Interviewer: The target is a BolA-like protein from Dothideomycetes, and the binder is an antibody Fv, numbered sequentially along each chain.

Target: MVPRVQRCYATEEQTPVEPPDYLDERELKVFETIKRELHPLKLDVQDISGGCGSMYAIDVVSERFKGLPVIKQHRLVNKILGDQMKDWHGVQLKTKAP

Starting design: VH: QVQLQQSGAELVKPGASVKLSCKASGYTFKKIDMYWVKQRPGQGLEWIGEIYTEDDSTNFNEKFKSKATLTVDKSSSTAYMQLSSLTSEDSAVYYCTRGVLMKYWGQGTLVTVSA VL: DIQMTQSPASLSVSVGETVTITCRASENIDYSLAWYQQKQGKSPQLLVYAASDLVDGVPSRFSGSGSGTQYSLKINSLQSEDFGSYYCQHYSGTSRTFGGGTKLEIK

This is the structural model for those sequences.
Amino acid sequence: MVPRVQRCYATEEQTPVEPPDYLDERELKVFETIKRELHPLKLDVQDISGGCGSMYAIDVVSERFKGLPVIKQHRLVNKILGDQMKDWHGVQLKTKAP
Amino acid sequence: QVQLQQSGAELVKPGASVKLSCKASGYTFKKIDMYWVKQRPGQGLEWIGEIYTEDDSTNFNEKFKSKATLTVDKSSSTAYMQLSSLTSEDSAVYYCTRGVLMKYWGQGTLVTVSA
Amino acid sequence: DIQMTQSPASLSVSVGETVTITCRASENIDYSLAWYQQKQGKSPQLLVYAASDLVDGVPSRFSGSGSGTQYSLKINSLQSEDFGSYYCQHYSGTSRTFGGGTKLEIK
């Protein structure tokens, strides 16, 4: 019996991302929402409005983006964030499939 | 790696004040936001309040607004909590902890208020 | 203020058993719920955040679940090192109320 060769993509190095301990309450809520919905391989969330909670930079890598053009990837993130974004003045999205 | 070292036990009389310290080490330019928790002997955990080191603003459990004062010395990475007008109800272990999720905790400071 | 009602207050169980601890919030906290373990004489340790996310290094026999106002911590196949006190805590909005705690004792 010949052993099957395993591909080395997305194998034993897949660990769930954890929020950094320096996230504030609003950043943490955004982080947790995206983590729950997208199961990301990488996730960074930062309030870029100087602590006002009105502008965020989000960098996310998820298998759920496979086969989607960037516009649809961003649309998916916007849908997931939904009501949280209602009071935001802006968002900078970096989305990528693995 | 992250360590929070709290000041030693205090024995104080009713009506006095005490100032507890919490020195943070093991991190660099991250925010030094500090949270404080009370635990009376044989009882549960009670959130006191927090201080945000970026602007020194505070947020308190309403029960503790007139009891506790929070400050920070950024040059020494040390947070302080002053407890005023002490009564026997203030006898407890007081913890400092870091982050909204409270992942890193100090060892606790026992305060005993005794006549 | 959001109040947390934790139950039971204590349990006496044997190694190998399954334990469930519950917390009820007085209003929706939308998964903003953490679980802590505190062993005698030591500081609390975070086990679970966001209702169901395990902190790295926490054994997989621990699991959190729930939504809205009702949440649970489950310990499958209890080990001797799991005894101690357990606390839930919400972090919804500007308050951070703990539950009353559950003391887990080995029978």

Where does the antibody sit?

Designer: On the target's loop from Val17 to Asp24 and the helix that follows. The site offers several acidic side chains, a hydrophobic Leu28, and the basic Lys29, Lys35 and Arg36. All structures and binding effects here are computed, not measured.

Interviewer: What is the verdict on light Y31D?

Designer: Strongly detrimental, as predicted. Light Tyr31 in CDR-L1 rests against target Arg36, and with aspartate no reliable binding pose emerges. An opposite charge apparently cannot replace the ring's broad surface.

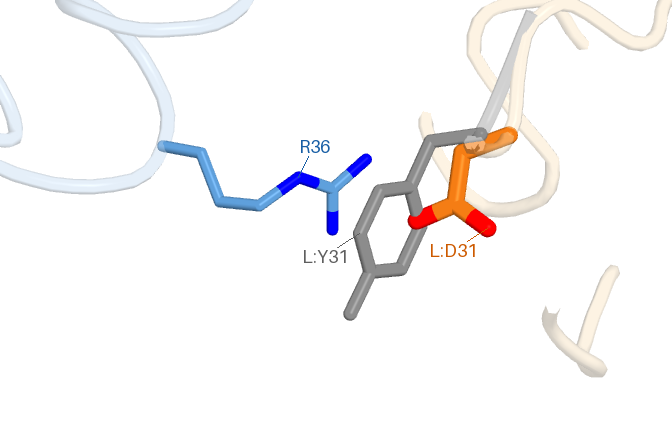
Light Y31D beside target Arg36, with the old side chain gray, the new one orange and target residues blue. In every panel, a dashed line is a polar contact in that particular model; the text goes by what most predictions agree on, which may be fewer bonds.

Interviewer: Which way does affinity move with heavy E54K?

Designer: Upward, in the prediction, making this the best design so far. Heavy Glu54 in CDR-H2 has no stable contact, while lysine grazes target Gly50 and Gly51. That explains little, though reversing the charge may suit the site's acidic residues.

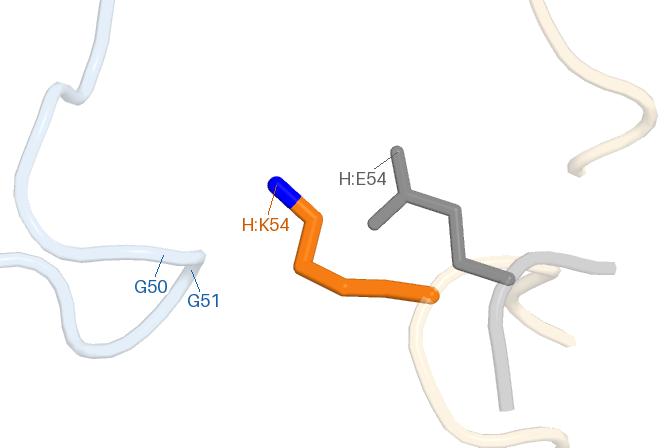
Heavy E54K with target Gly50 and Gly51.

Interviewer: Does heavy K31I enhance affinity over that design?

Designer: No, predicted affinity is diminished, so lysine stays. Both side chains lie against target Tyr22 from CDR-H1, so the contacts don't explain the drop. Losing a positive charge near the acidic loop may matter.

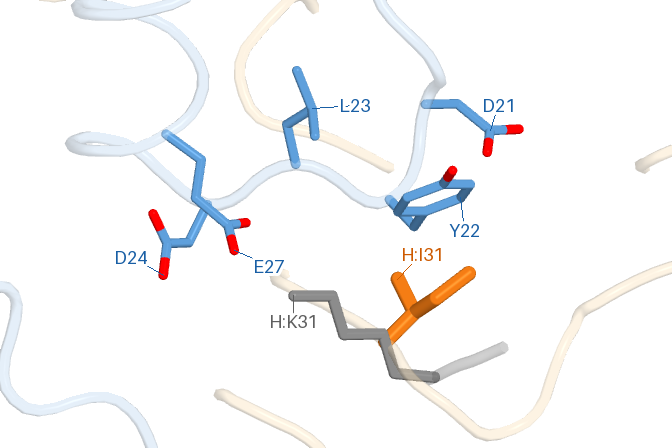
Heavy K31I with target Asp21 through Asp24 and Glu27.

Interviewer: Does heavy K54L strengthen the hold on the target?

Designer: No, modelled binding gets much weaker. Leucine loses the faint contact with the target glycines, and heavy Val100 comes away from target Asp24. Since lysine beats both glutamate and leucine, positive charge is probably what helps here.

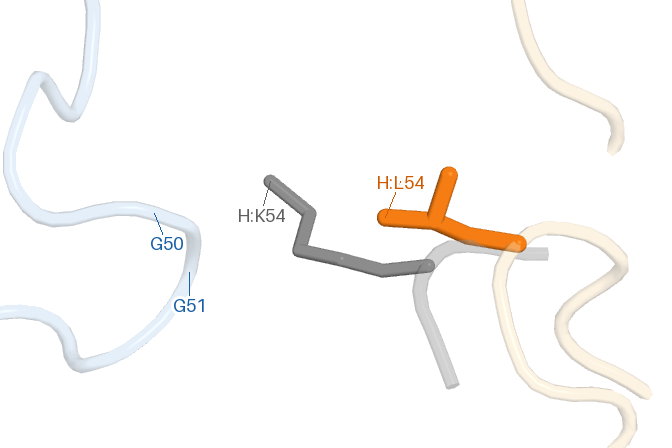
Heavy K54L with target Gly50 and Gly51.

Interviewer: Would binding suffer with light Y31Q?

Designer: Yes, it is predicted to suffer. Glutamine only brushes target Arg36, where tyrosine packs against it. Together with the aspartate variant, this suggests that the arginine prefers an aromatic neighbor to a smaller polar one.

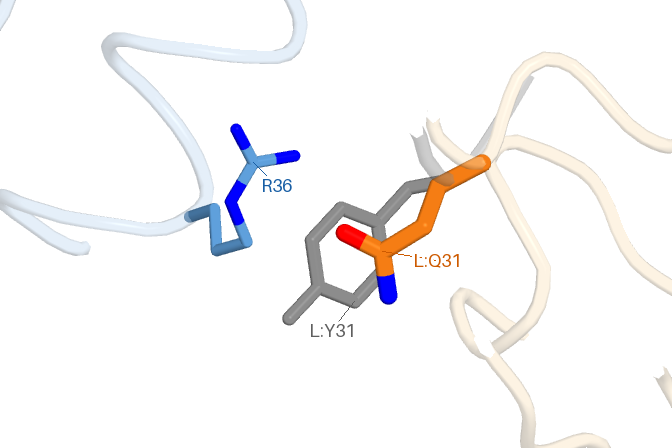
Light Y31Q with target Arg36.

Interviewer: Should I expect heavy L101A to leave binding intact, or change it?

Designer: Expect a large change for the worse. Heavy Leu101 in CDR-H3 meets target Leu28, and the alanine variant cannot be placed on the target with confidence. A methyl group is probably too short to maintain that hydrophobic contact.

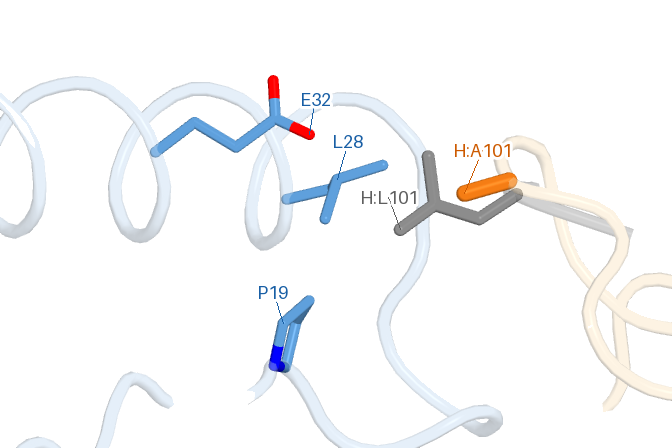
Heavy L101A laid onto the earlier design's pose, with target Pro19, Leu28 and Glu32.

Interviewer: What is the verdict on light R96L?

Designer: Detrimental, by the prediction. Light Arg96 in CDR-L3 forms a salt bridge with target Glu25, while leucine finds no lasting contact. Heavy Tyr35 gains a hydrogen bond to that glutamate, but target Glu18 loses its salt bridge with heavy Lys103 and its backbone hydrogen bond with light Asp56. The polar losses seem to outweigh the gain.

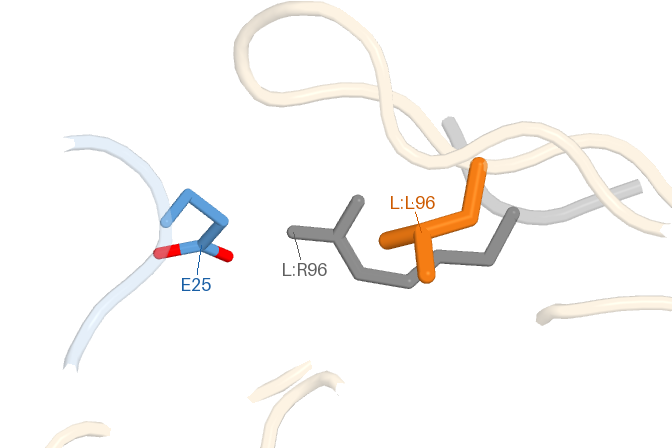
Light R96L with target Glu25.

Interviewer: In which direction does light Y91H move affinity?

Designer: Downward, as computed. Light Tyr91 in CDR-L3 packs against target Leu28 and Glu32 and hydrogen-bonds to the latter. Histidine keeps just a glancing contact with the leucine, presumably because its smaller ring lacks the reach for both jobs.

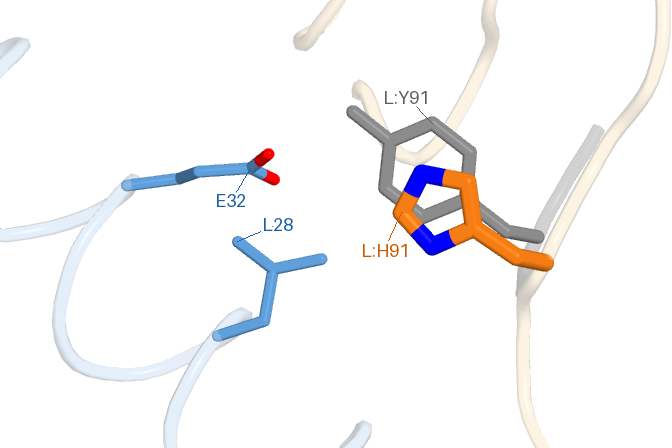
Light Y91H with target Leu28 and Glu32.

Interviewer: Does the heavy Y104R variant show enhanced affinity?

Designer: No, predicted affinity is comparable, and tyrosine stays. Heavy Tyr104 in CDR-H3 leans on target Asp21. Arginine hardly reaches it and forms no salt bridge despite its charge, while heavy Val100 loses target Asp24. Neither packing contact appears decisive.

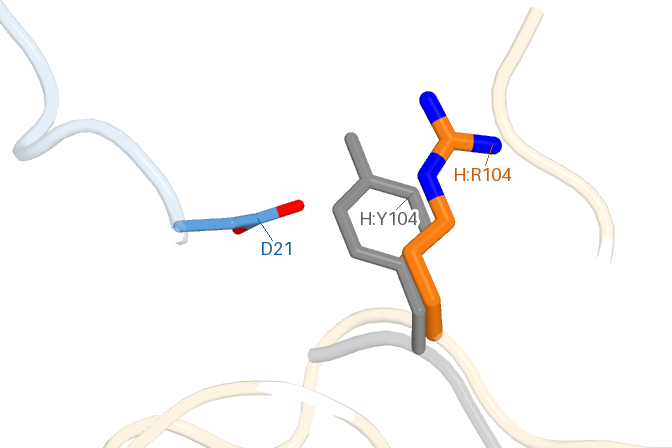
Heavy Y104R with target Asp21.

Interviewer: Does heavy R98K tighten the antibody's hold?

Designer: Yes, it strengthens predicted binding, and it joins heavy E54K in the best design so far. This CDR-H3 position actually loses its salt bridge to target Asp21, leaving lysine without a steady partner. Elsewhere, heavy Lys31 gains a salt bridge to target Glu27 and heavy Tyr35 a hydrogen bond to target Glu25, although heavy Asp33 brings a like charge near the latter. The benefit may come from the neighboring loops settling differently.

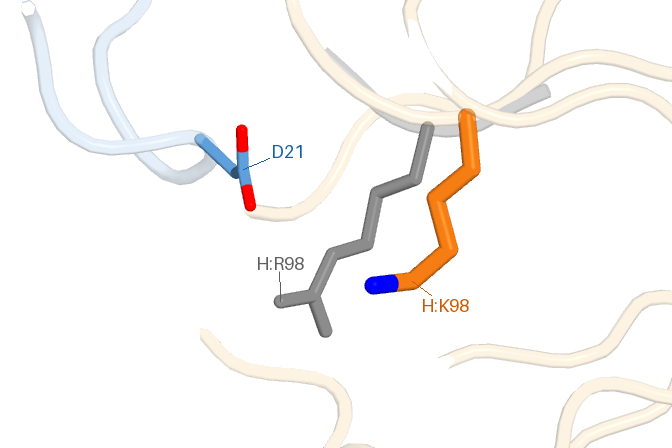
Heavy R98K with target Asp21.

Interviewer: If light A50K were made, would binding suffer?

Designer: Yes, severely, in the prediction. Light Ala50 in CDR-L2 sits against target Glu32, and lysine leaves no dependable pose. The charges are complementary, but there is probably no room for a long side chain.

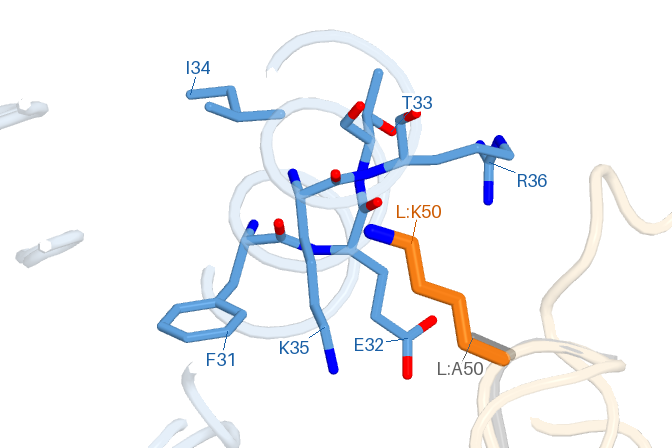
Light A50K laid onto the earlier design's pose, with target Phe31 through Arg36.

Interviewer: Does heavy Y27L leave binding intact, or change it?

Designer: It changes modelled binding much for the worse. Heavy Tyr27 in CDR-H1 only skims target Asp21 and Tyr22, and leucine holds neither. The new bonds from heavy Lys31 and Tyr35 also vanish, as does the contact of heavy Val100 with target Leu23. The ring may therefore brace the surrounding loops.

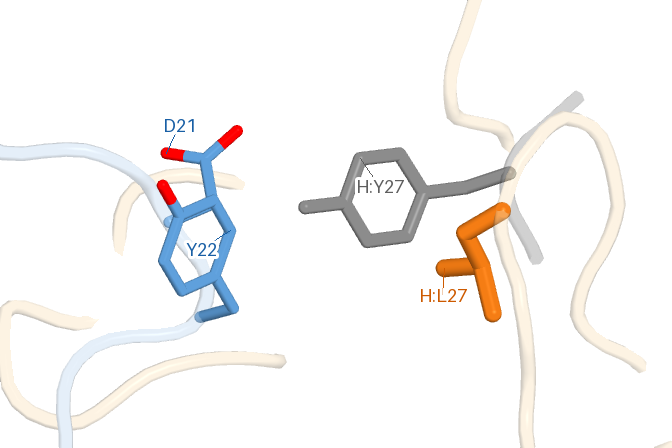
Heavy Y27L with target Asp21 and Tyr22.

Interviewer: And the verdict on light A50N?

Designer: Predicted to be highly detrimental. Alanine's fit against target Glu32 again gives way to an uncertain pose. With both lysine and the neutral asparagine failing, size looks like the constraint.

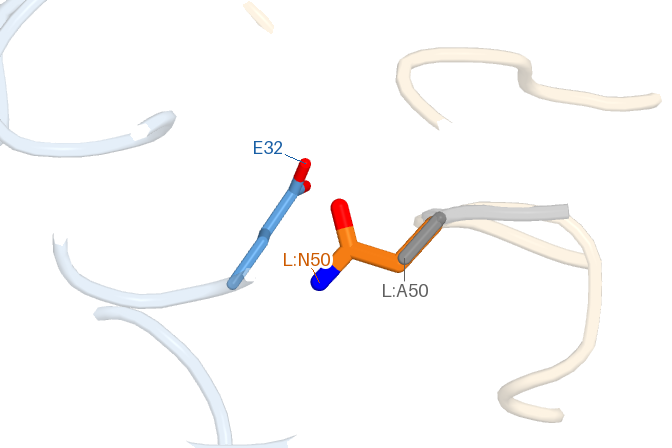
Light A50N laid onto the earlier design's pose, with target Glu32.

Interviewer: Where does affinity go with heavy Y52K?

Designer: Upward, as computed, so the mutation is carried forward. Heavy Tyr52 in CDR-H2 hydrogen-bonds to target Glu25, and lysine turns that into a salt bridge, plausibly a better match for the carboxylate. Heavy Ile32 and Lys98 now engage target Asp21, heavy Leu101 reaches target Pro19, and heavy Asp33 no longer sits close to target Glu25. In exchange, heavy Lys31 loses its salt bridge and heavy Tyr104 its packing.

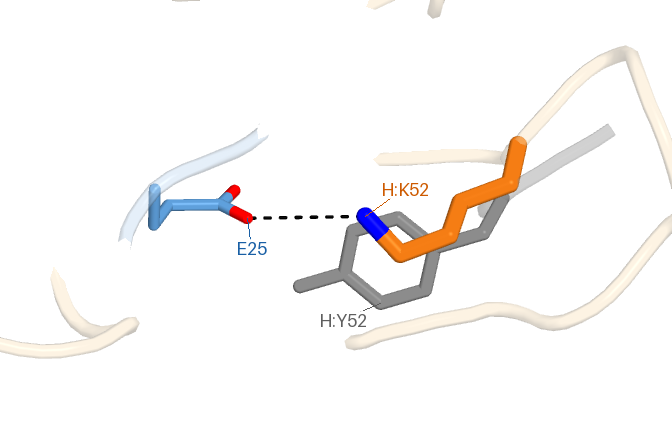
Heavy Y52K with target Glu25.

Interviewer: Does heavy D55N enhance affinity over the best design so far?

Designer: No, it is predicted to be comparable, so aspartate stays. Neither residue makes a stable target contact from this CDR-H2 position. Removing a negative charge does not seem to help everywhere in the loop.

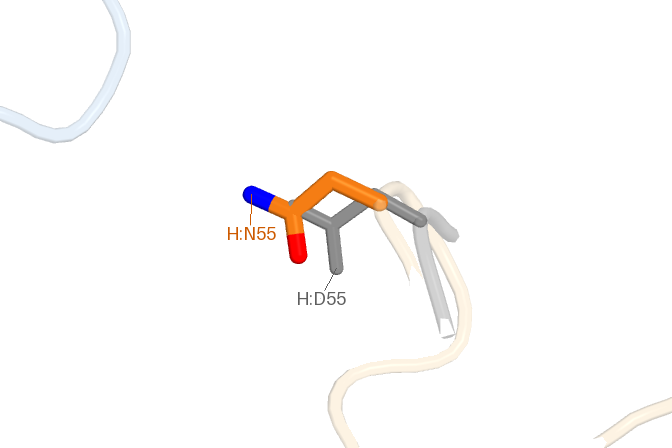
Heavy D55N, with no target residue close enough to be drawn.

Interviewer: Does heavy I32F strengthen binding?

Designer: No, predicted binding gets weaker. Both residues pack against target Asp21 and Tyr22 from CDR-H1, but the larger ring seems to shift its neighbors. Heavy Tyr35 loses its hydrogen bond to target Glu25, and heavy Asp33 approaches that like charge again. Heavy Val100 and Leu101 lose target Leu23 and Pro19, and new packing against target Asp21 and Asp24 apparently fails to compensate.

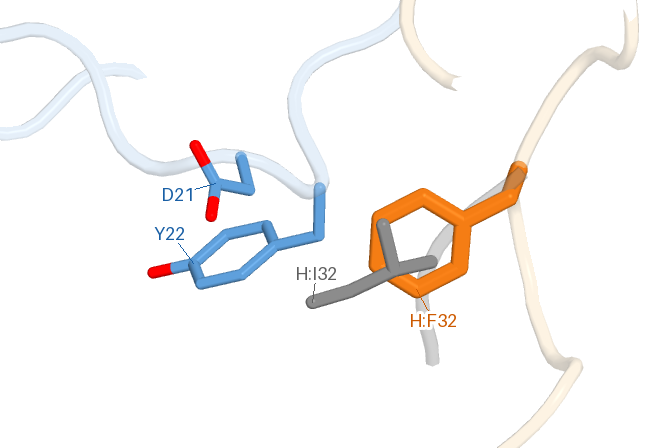
Heavy I32F with target Asp21 and Tyr22.

Interviewer: Would binding suffer with light T94S?

Designer: No, it is expected to hold steady, and threonine stays. Light Thr94 in CDR-L3 has a marginal contact with target Glu25 that serine lacks, and light Asp53 stops packing against target Lys35. Both losses appear tolerable.

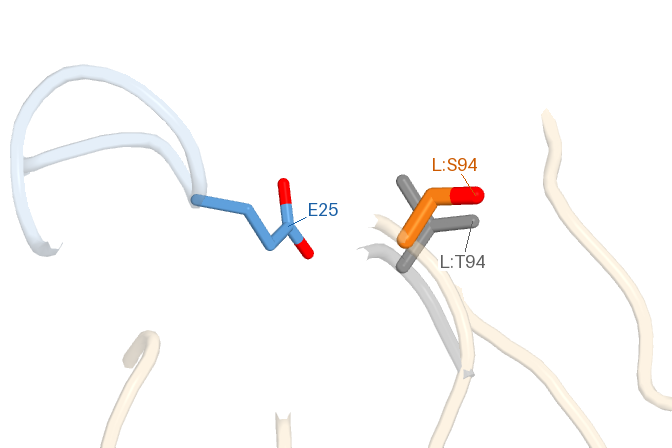
Light T94S with target Glu25.

Interviewer: Which design comes out best overall?

Designer: The one with heavy Y52K/E54K/R98K and an unchanged light chain. It is predicted to bind far better than the start, with a confidently modelled interface.

Final design: VH: QVQLQQSGAELVKPGASVKLSCKASGYTFKKIDMYWVKQRPGQGLEWIGEIKTKDDSTNFNEKFKSKATLTVDKSSSTAYMQLSSLTSEDSAVYYCTKGVLMKYWGQGTLVTVSA VL: DIQMTQSPASLSVSVGETVTITCRASENIDYSLAWYQQKQGKSPQLLVYAASDLVDGVPSRFSGSGSGTQYSLKINSLQSEDFGSYYCQHYSGTSRTFGGGTKLEIK

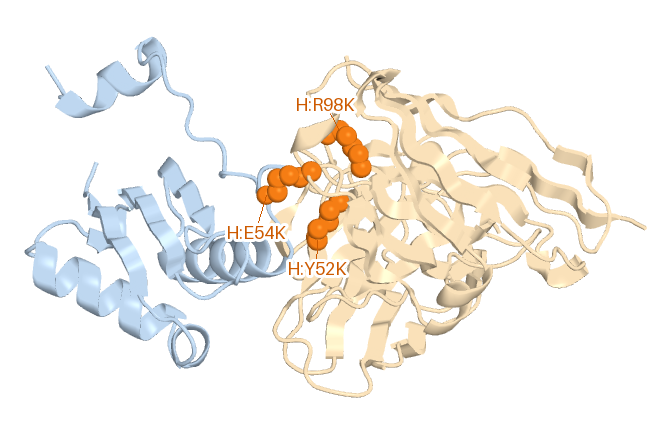
The whole final complex, with the target pale blue, the binder pale orange and the side chains that differ from the start as orange spheres.

Interviewer: So what does this target want from a binder?

Designer: The predictions favor lysines facing its acidic residues: heavy Lys52 at target Glu25, heavy Lys98 at target Asp21, and the unvaried heavy Lys103 at target Glu18. They also favor positive over hydrophobic side chains at heavy positions 31 and 54 and light position 96.

Along the helix, they favor heavy Leu101 on target Leu28, light Tyr91 across target Leu28 and Glu32, and light Tyr31 against target Arg36. Beside the target's loop, they favor keeping heavy Tyr27. They argue against shrinking any of those four side chains, and against adding bulk at heavy Ile32 or light Ala50, even when a new charge looks complementary.